A nanobody against an RNA 2',3'-cyclic phosphodiesterase

The target was the RNA 2',3'-cyclic phosphodiesterase of a Gemmatimonadaceae bacterium.

Target sequence: MRLFLALDLDDDVRAAVDHAREPLRALEPSLAWVPSERLHLTLRFFGDVEPPVADALVVAVGDVARQHRPFGMVIEGLGAFPNFRRARVVWCGVEHDPRLELLHHDVELAGERCGMEVEGRPFRPHVTVGRVRAPIEEARGRALRRAARGVKLHQTQAVARITLYESTLAPDGARYRRVHAASLGGD

Starting nanobody, numbered sequentially along the chain: DVQLQESGGGSVQAGGSLTLSCTASGLVEYIRRMGWYRQAPGKERELIATITRSGSPRYKDSVQGRFIITRDNTGDNTKSTVTLQMNRLKPEDTAVYYCNTELGPDYEQTWGQGTRVTVSS

Computed backbone of the complex, before any changes:
């Protein structure tokens, strides 16, 4: 099973992200824009795991969720990875939040207890909104950057549940199946 | 913008050894992990070995101690090469072996075309 742990977006947040990315979509309609229903923030990508490990991750995710209280995170701005000139991914950013960092840290520790590899890169929370499948001409990349700078995106997303997804390949892209959802709680 | 070039493979008798090689080019500095999957006839594709950018290997239990994954950390990072040394091969190791990369920040995968390995008894 190919698994990842994510935060879902509320409908109003999805709508705000859709509105925010529309100027970029108008400039590059053939870019692989992520369907609105698939927008999410990845907390941890576990990759391919055997069924016993998947069962252990379900338990561990529940344990982590119980140890964290719900909070609000701020989704803000648009950017590109590695940058707009050589863009491969267009994303919405997340304002720095120590509560999100702590949640991610505990998720990483729980994954290690289940035998997952140590993540070697710093956590960079984001929402992927589009993927570049073919190189973009430099002038068009500059136009995308200008459009992104003009976007006013500042939206609070409730962090109240973490969801374990299975990702599978289908002819028209990745399919996500909810394996388990765990509510954050103080008790 | 990651391209994979695979080499190695072929036919060998049980107990023999083979070496697979995979060279990645393009956005190599953004590769999180490289590794091999394999797919035997009528089976699902399975992960058998990975190696991180820092050189930390991991193996599926069925190949632990027989297979060795290494990564070339030399050069200017315009290319990255991983090698899978497969020792004491068994008929059940017969499969198509796929080189794989995971590219940051969102773990997008890139696949090689596959390399056939046949182990006869």
């Amino acid at each position: 099973m190919r698994l990842f742990l994510a935060l879902d977006l509320d409908d109003d947040v999805r709508a705000a992200v859709d509105h925010a990315r529309e100027p970029l979509r108008a400039l590059e309609p053939s870019l692989a824009w992520v369907p609105s229903e698939r927008l999410h923030l990845t907390l941890r990508f576990f990759g391919d795991v055997e069924p016993p490990v998947a069962d252990a991750l379900v338990v561990a995710v529940g344990d982590v969720a119980r140890q964290h209280r719900p909070f609000g995170m701020v989704i803000e701005g648009l950017g590109a990875f590695p940058n707009f000139r050589r863009a491969r991914v267009v994303w919405c950013g997340v304002e720095h939040d120590p509560r999100l960092e702590l949640l991610h840290h505990d998720v990483e520790l729980a994954g290690e207890r289940c035998g997952m590899e140590v993540e070697g890169r710093p956590f960079r929370p984001h929402v992927t909104v589009g993927r570049v499948r073919a190189p973009i001409e430099e002038a068009r990349g500059r136009a995308l950057r200008r459009a992104a700078r003009g976007v006013k995106l500042h939206q609070t997303q409730a962090v109240a549940r973490i969801t374990l997804y299975e990702s599978t390949l289908a002819p028209d892209g990745a399919r996500y199946r909810r394996v388990h959802a765990a509510s954050l709680g103080g008790d | 913008d990651v391209q994979l070039q695979e080499s190695g493979g072929g036919s060998v008798q049980a107990g023999g050894s083979l070496t697979l090689s995979c060279t990645a080019s393009g956005l190599v500095e953004y590769i999180r992990r490289m590794g091999w999957y394999r797919q035997a006839p009528g089976k699902e594709r399975e992960l058998i070995a990975t190696i991180t950018r820092s050189g930390s290997p991991r193996y599926k239990d069925s190949v632990q101690g027989r297979f060795i994954i290494t990564r070339d950390n030399t050069g200017d990072n315009t290319k990255s090469t991983v090698t899978l040394q497969m020792n004491r091969l068994k008929p059940e190791d017969t499969a198509v072996y796929y080189c794989n990369t995971e590219l940051g920040p969102d773990y997008e995968q890139t696949w090689g075309q596959g390399t056939r390995v046949t182990v006869s008894s």

Every structure and outcome here was a computational prediction, not a laboratory measurement.

Tyr30→Arg, in the binder's CDR1, was predicted to be worse than the starting design, which served as the first reference. Neither could be placed reliably on the target, so no contacts explained the cost of trading a ring for a positive charge.

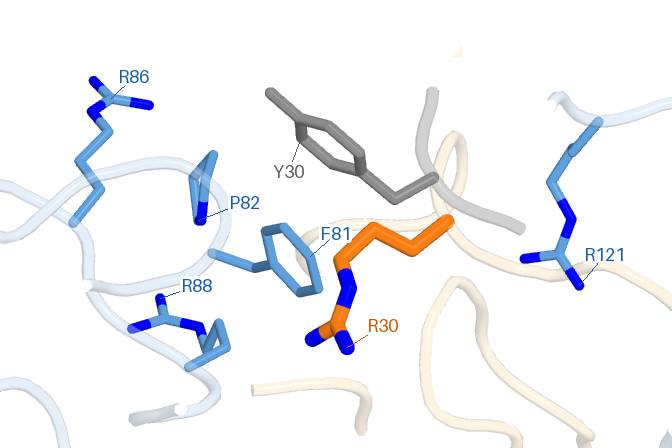
Tyr30→Arg with target Phe81, Pro82, Arg86, Arg88 and Arg121, showing the old side chain in gray, the new in orange and the target residues in blue. Only one of the repeated predictions is pictured each time, with dashes for its possible hydrogen bonds; the discussion ignores those that don't recur across predictions.

If I had to sum up the prediction for Tyr30→Asn in a word, it would be worse. The small, neutral amide also left the binding mode unresolved, and Tyr30 stayed.

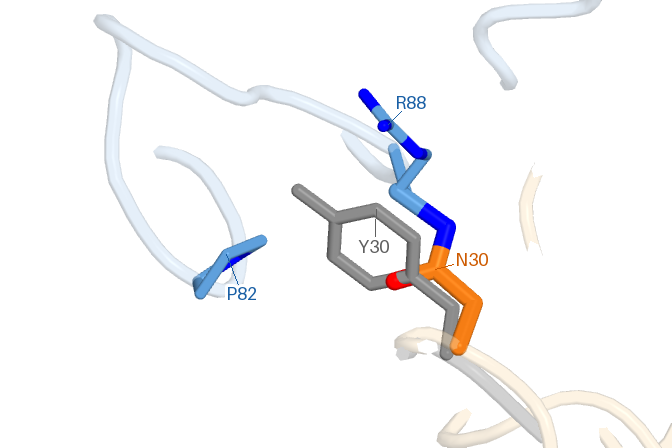
Tyr30→Asn with target Pro82 and Arg88, the old binder superposed on the new pose.

The predicted effect of Arg58→Ser, in CDR2, was weaker binding. It removed a long, charged side chain, but with both placements uncertain I could not point to a lost interaction.

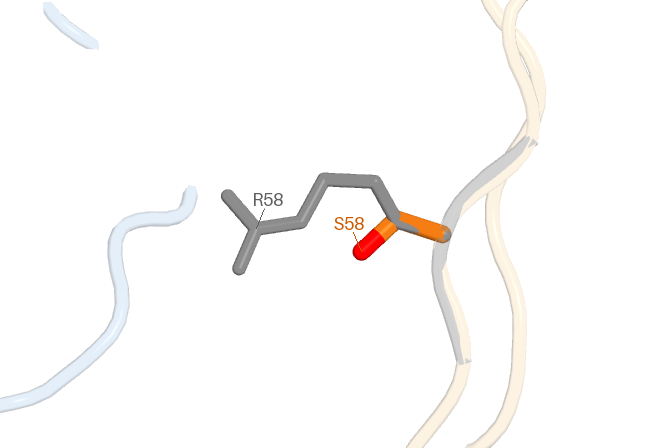
Arg58→Ser, the old binder superposed on the new pose, with no target residue near enough to draw.

For Arg32→Gln, in CDR1, the computed call was far better. The nanobody now took up a well-defined position, with Gln32 against target Phe45. This surface of the target was rich in arginines, so shedding a positive charge may have eased repulsion. The mutant became the reference.

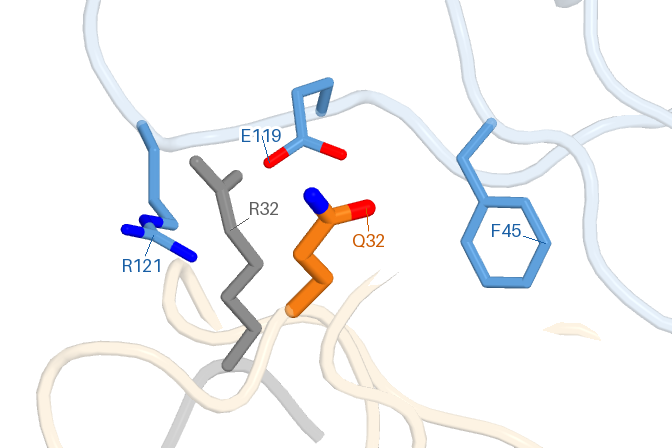
Arg32→Gln with target Phe45, Glu119 and Arg121.

In a word, the prediction for Ser54→Leu, in CDR2, was neutral. The serine had only brushed target Val118 and Gly120. Leucine rested against Gly120, but that nonpolar contact brought no evident benefit, and it was not kept.

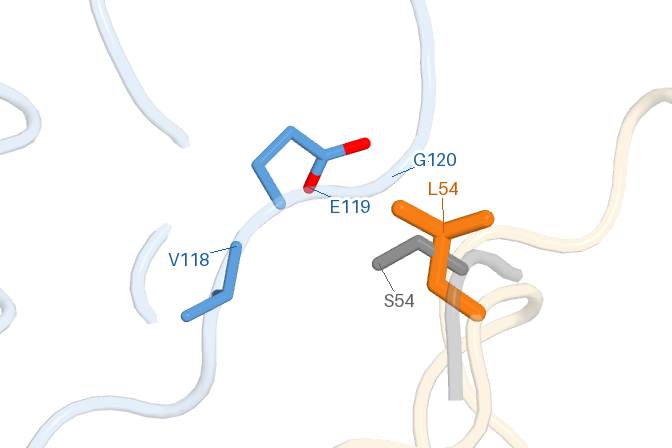
Ser54→Leu with target Val118, Glu119 and Gly120.

The expected effect of Arg58→Gln was much weaker binding. In the reference, Arg58 hydrogen-bonded to the backbone of target Asp48, lay against Met116 and Glu117, and formed a salt bridge with Glu117. Glutamine, shorter and uncharged, could not supply that bridge, and the mutant had no dependable binding mode.

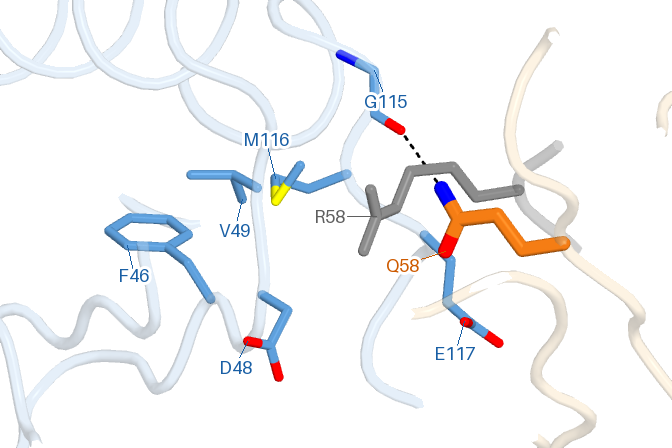
Arg58→Gln with target Asp48, Met116 and Glu117.

Thr52→Phe, in CDR2, drew a computed call of far worse. Thr52 had sat against target Glu117 and hydrogen-bonded to the backbone of Val118. With phenylalanine the placement became uncertain, probably because the ring had no hydroxyl to offer and was too bulky to lie so close to that loop.

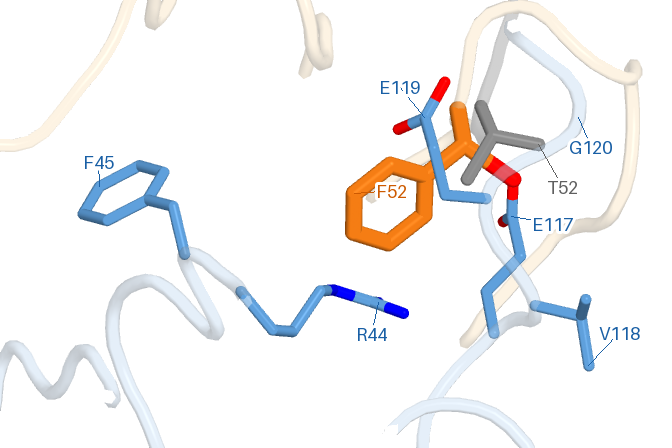
Thr52→Phe with target Glu117, Val118, Glu119 and Gly120.

I would sum up the prediction for Arg58→Lys as far worse. The charge was preserved, yet the model could no longer settle on an interface. I inferred that arginine's reach and broad guanidinium group were needed to engage the target's Asp48 backbone and Glu117 together.

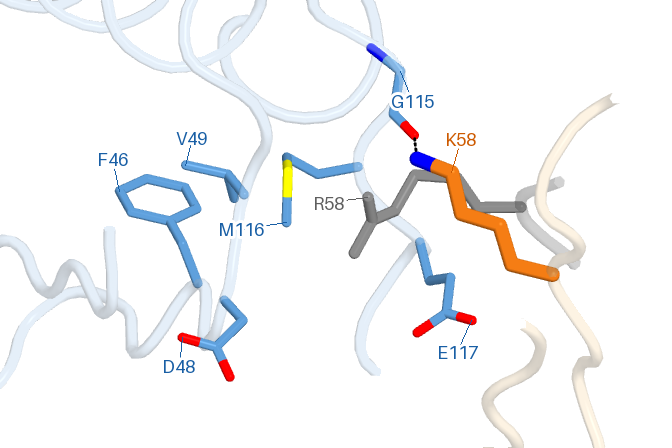
Arg58→Lys with target Asp48, Met116 and Glu117.

The predicted effect of Gly104→Trp, in CDR3, was much stronger binding. Glycine had offered only a backbone hydrogen bond to target Arg2, whereas tryptophan lay against Phe81, Arg121 and Arg124. An indole suits such neighbors, since it can pair with both aromatic rings and arginine side chains.

The interface also shifted around it. Binder Gln32 left target Phe45 and hydrogen-bonded to Arg121, while binder Arg33 gained contact with Glu117 and a salt bridge to Glu119. Binder Glu102 and Pro105 came away from target Phe45 and Phe4, respectively. This mutant became the reference.

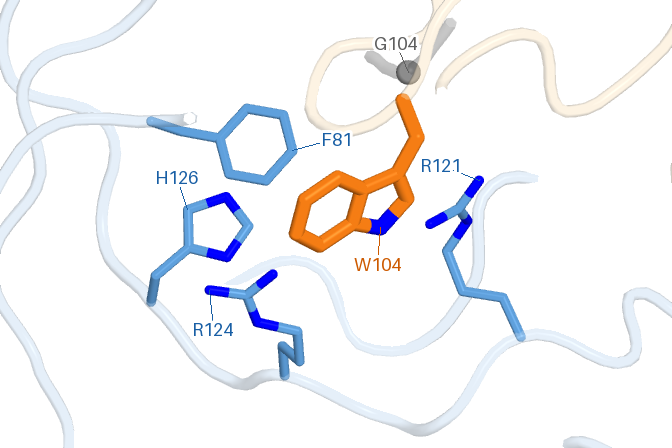
Gly104→Trp with target Phe81, Arg121, Arg124 and His126, the old binder superposed on the new pose.

For Pro57→Lys, in CDR2, the computed call was no real difference. Both residues only grazed target Glu117, and the lysine made no salt bridge with it. The reference stood.

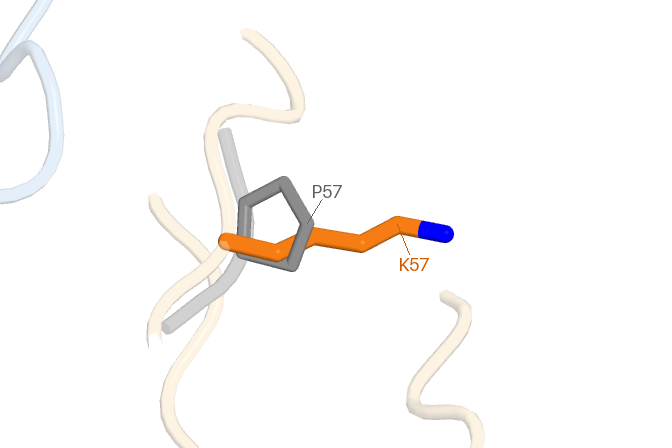
Pro57→Lys, with no target residue near enough to draw.

The one-word prediction for Pro57→Phe was better. Like proline, the ring made only marginal contact with target Glu117, so direct packing did not explain the gain. Elsewhere, binder Trp104 acquired a backbone hydrogen bond to target Arg88, while binder Gln32, Thr52 and Arg58 lost packing against Glu119, Val118 and Glu117, respectively. The benefit may have been indirect, and Phe57 was carried into the reference.

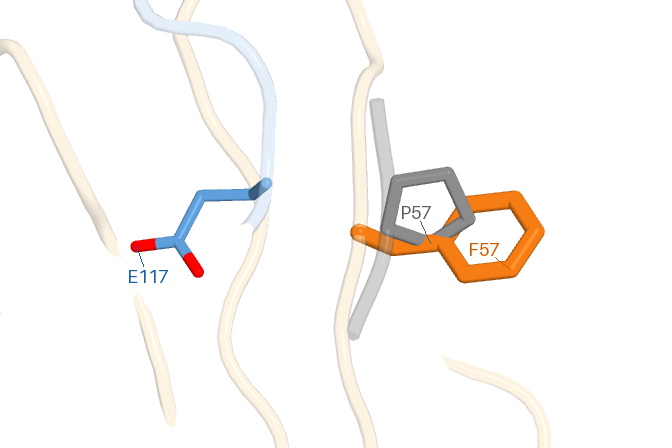
Pro57→Phe with target Glu117.

Leu27→Pro, in CDR1, was expected to leave binding neither stronger nor weaker. Leucine had just skimmed target Arg88, and proline made no consistent contact. That fleeting touch seemed dispensable, though the reference kept its leucine.

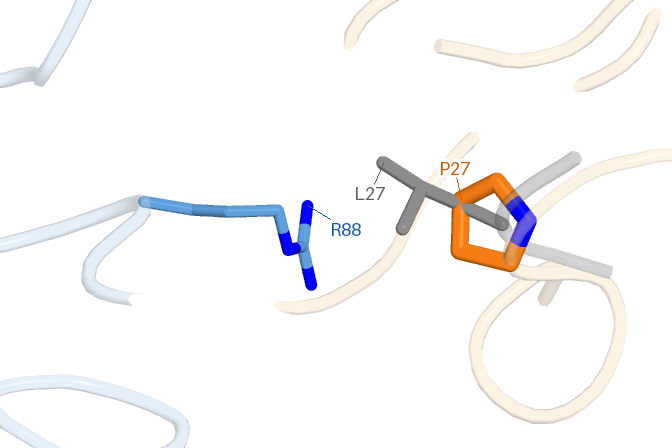
Leu27→Pro with target Arg88.

Arg58→Gln, now made in the reference carrying Trp104 and Phe57, got a computed call of far worse. Arginine's contacts with the target's Asp48 backbone, Met116 and Glu117 dwindled to a faint touch on Asp48. Binder Arg33 also lost its hydrogen bond to the Phe45 backbone and its packing on Glu117, and binder Glu102 came near the like-charged Asp48. New contacts from binder Asp1 and Arg53 did not compensate. Arg58 appeared to hold its neighbors in place as well as itself.

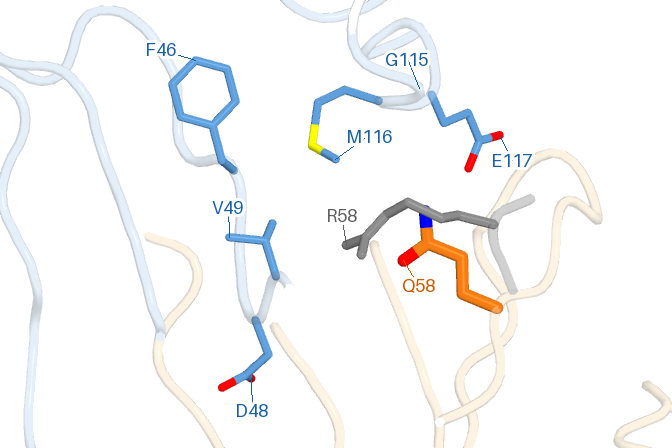
Arg58→Gln in the binder carrying Trp104 and Phe57, with target Asp48, Met116 and Glu117.

My summary of the prediction for Gln32→Lys would be far worse. Glutamine had hydrogen-bonded to the target's Glu119 backbone and to Arg121, against which it also rested. Lysine exchanged these for packing and a salt bridge with Glu119, but brought its charge close to target Arg44. A further salt bridge, from binder Glu108 to target Arg88, did not rescue it. Together with the original arginine, this suggested that a positive charge was unwelcome at position 32.

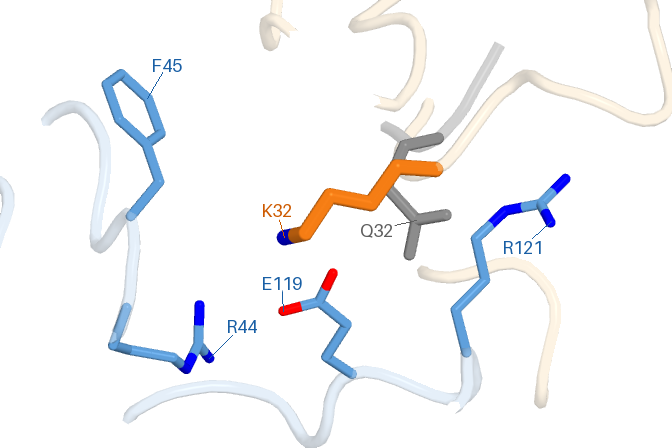
Gln32→Lys with target Arg44, Phe45, Glu119 and Arg121.

The expected effect of Phe57→Leu was weaker binding. The slight contact with target Glu117 disappeared, binder Arg33 lost its hold on the Phe45 backbone and its packing on Glu117, and binder Arg58 left Met116. Binder Arg53 gained contact with target Arg121, and binder Asp106 with His126 and Thr128. Position 57 again seemed to act through other residues, although the contacts did not reveal how.

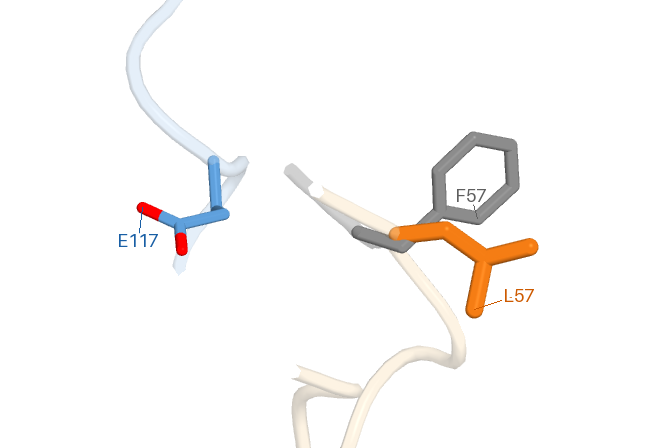
Phe57→Leu with target Glu117.

For Pro105→Glu, in CDR3, the computed call was worse. Proline had nestled against target Phe81 and Val89. Glutamate kept Phe81 and added a salt bridge to Arg124 and a hydrogen bond to His126, but gave up Val89. Beside it, binder Trp104 lost its hydrogen bond to Arg88 and its contact with Arg124, and binder Asp106 lost its salt bridge to Arg131. The new polar contacts apparently did not repay that disturbance.

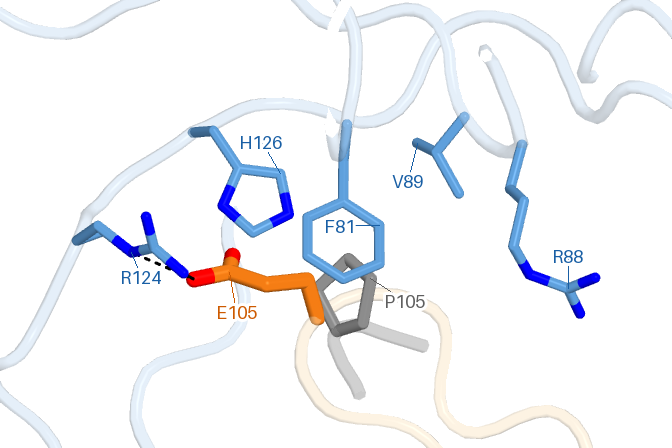
Pro105→Glu with target Phe81, Arg88, Val89, Arg124 and His126.

Put briefly, the prediction for Pro105→Ser was far worse. Serine also kept target Phe81 and lost Val89, and the hydrogen bonds from binder Trp104 to Arg88 and binder Tyr107 to Glu119 disappeared. Gains elsewhere, including a salt bridge from binder Asp106 to Arg88, fell short. Both replacements suggested that proline supplied nonpolar packing and shaped the loop, with glutamate's polar contacts perhaps softening the loss.

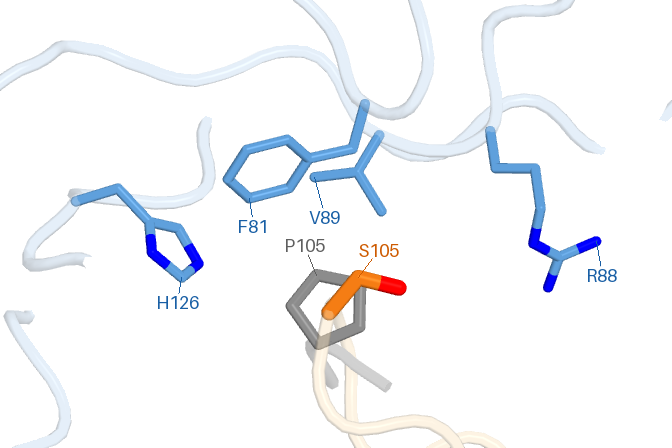
Pro105→Ser with target Phe81, Arg88, Val89 and His126.

The expected effect of Ser54→Asp was essentially no change in binding. Serine had lightly touched target Val118, Glu119 and Gly120, and aspartate only skirted Gly120 and Arg121, without forming a salt bridge. As with leucine, the position seemed too peripheral to matter, and serine stayed.

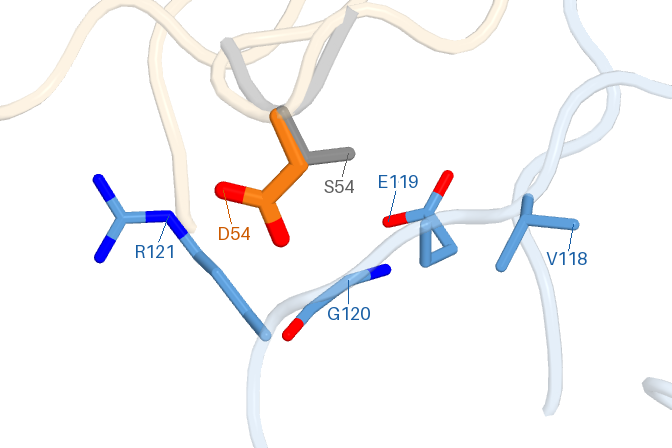
Ser54→Asp with target Val118, Glu119, Gly120 and Arg121.

The best design overall carried Arg32→Gln, Gly104→Trp and Pro57→Phe. It was predicted to be far better than the starting nanobody, and its interface was modelled with confidence.

Final sequence: DVQLQESGGGSVQAGGSLTLSCTASGLVEYIQRMGWYRQAPGKERELIATITRSGSFRYKDSVQGRFIITRDNTGDNTKSTVTLQMNRLKPEDTAVYYCNTELWPDYEQTWGQGTRVTVSS

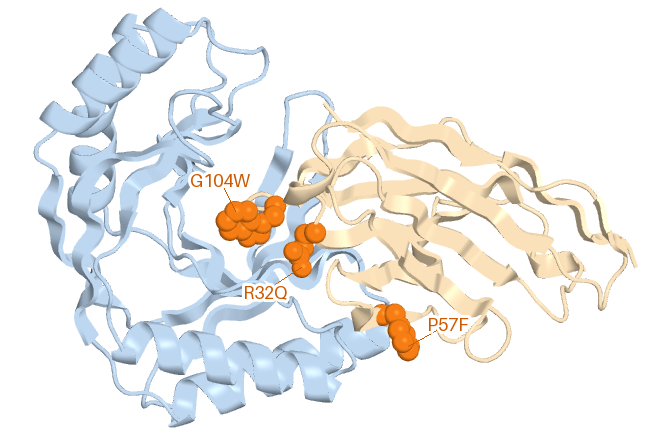
The final complex, with the target in pale blue, the binder in pale orange and the side chains that differ from the start as orange spheres.

The predictions favored a binder that gripped the target's Asp48 and Met116–Arg121 region with well-fitted polar side chains and covered the Phe81 patch with rings. For the polar region, that meant arginine at binder position 58, small hydroxyl-bearing threonine at 52 and neutral glutamine at 32. For the patch, it meant tryptophan at 104, against Phe81, Arg121 and Arg124, and proline at 105, against Phe81 and Val89. Phenylalanine was preferred at 57 for unclear reasons, while 27 and 54 tolerated the replacements tried.

Salt bridges in the final model also joined binder Arg33 to target Glu117 and Glu119, binder Lys60 to Glu50, and binder Glu102, Asp106 and Glu108 to Arg2, Arg131 and Arg133, respectively, though none of these binder residues was varied. The predictions argued against a positive charge at 32, a bulky ring at 52, a polar residue at 105 and replacing Arg58, even with lysine. They did not favor a new salt bridge when it came at the expense of existing hydrogen bonds and packing.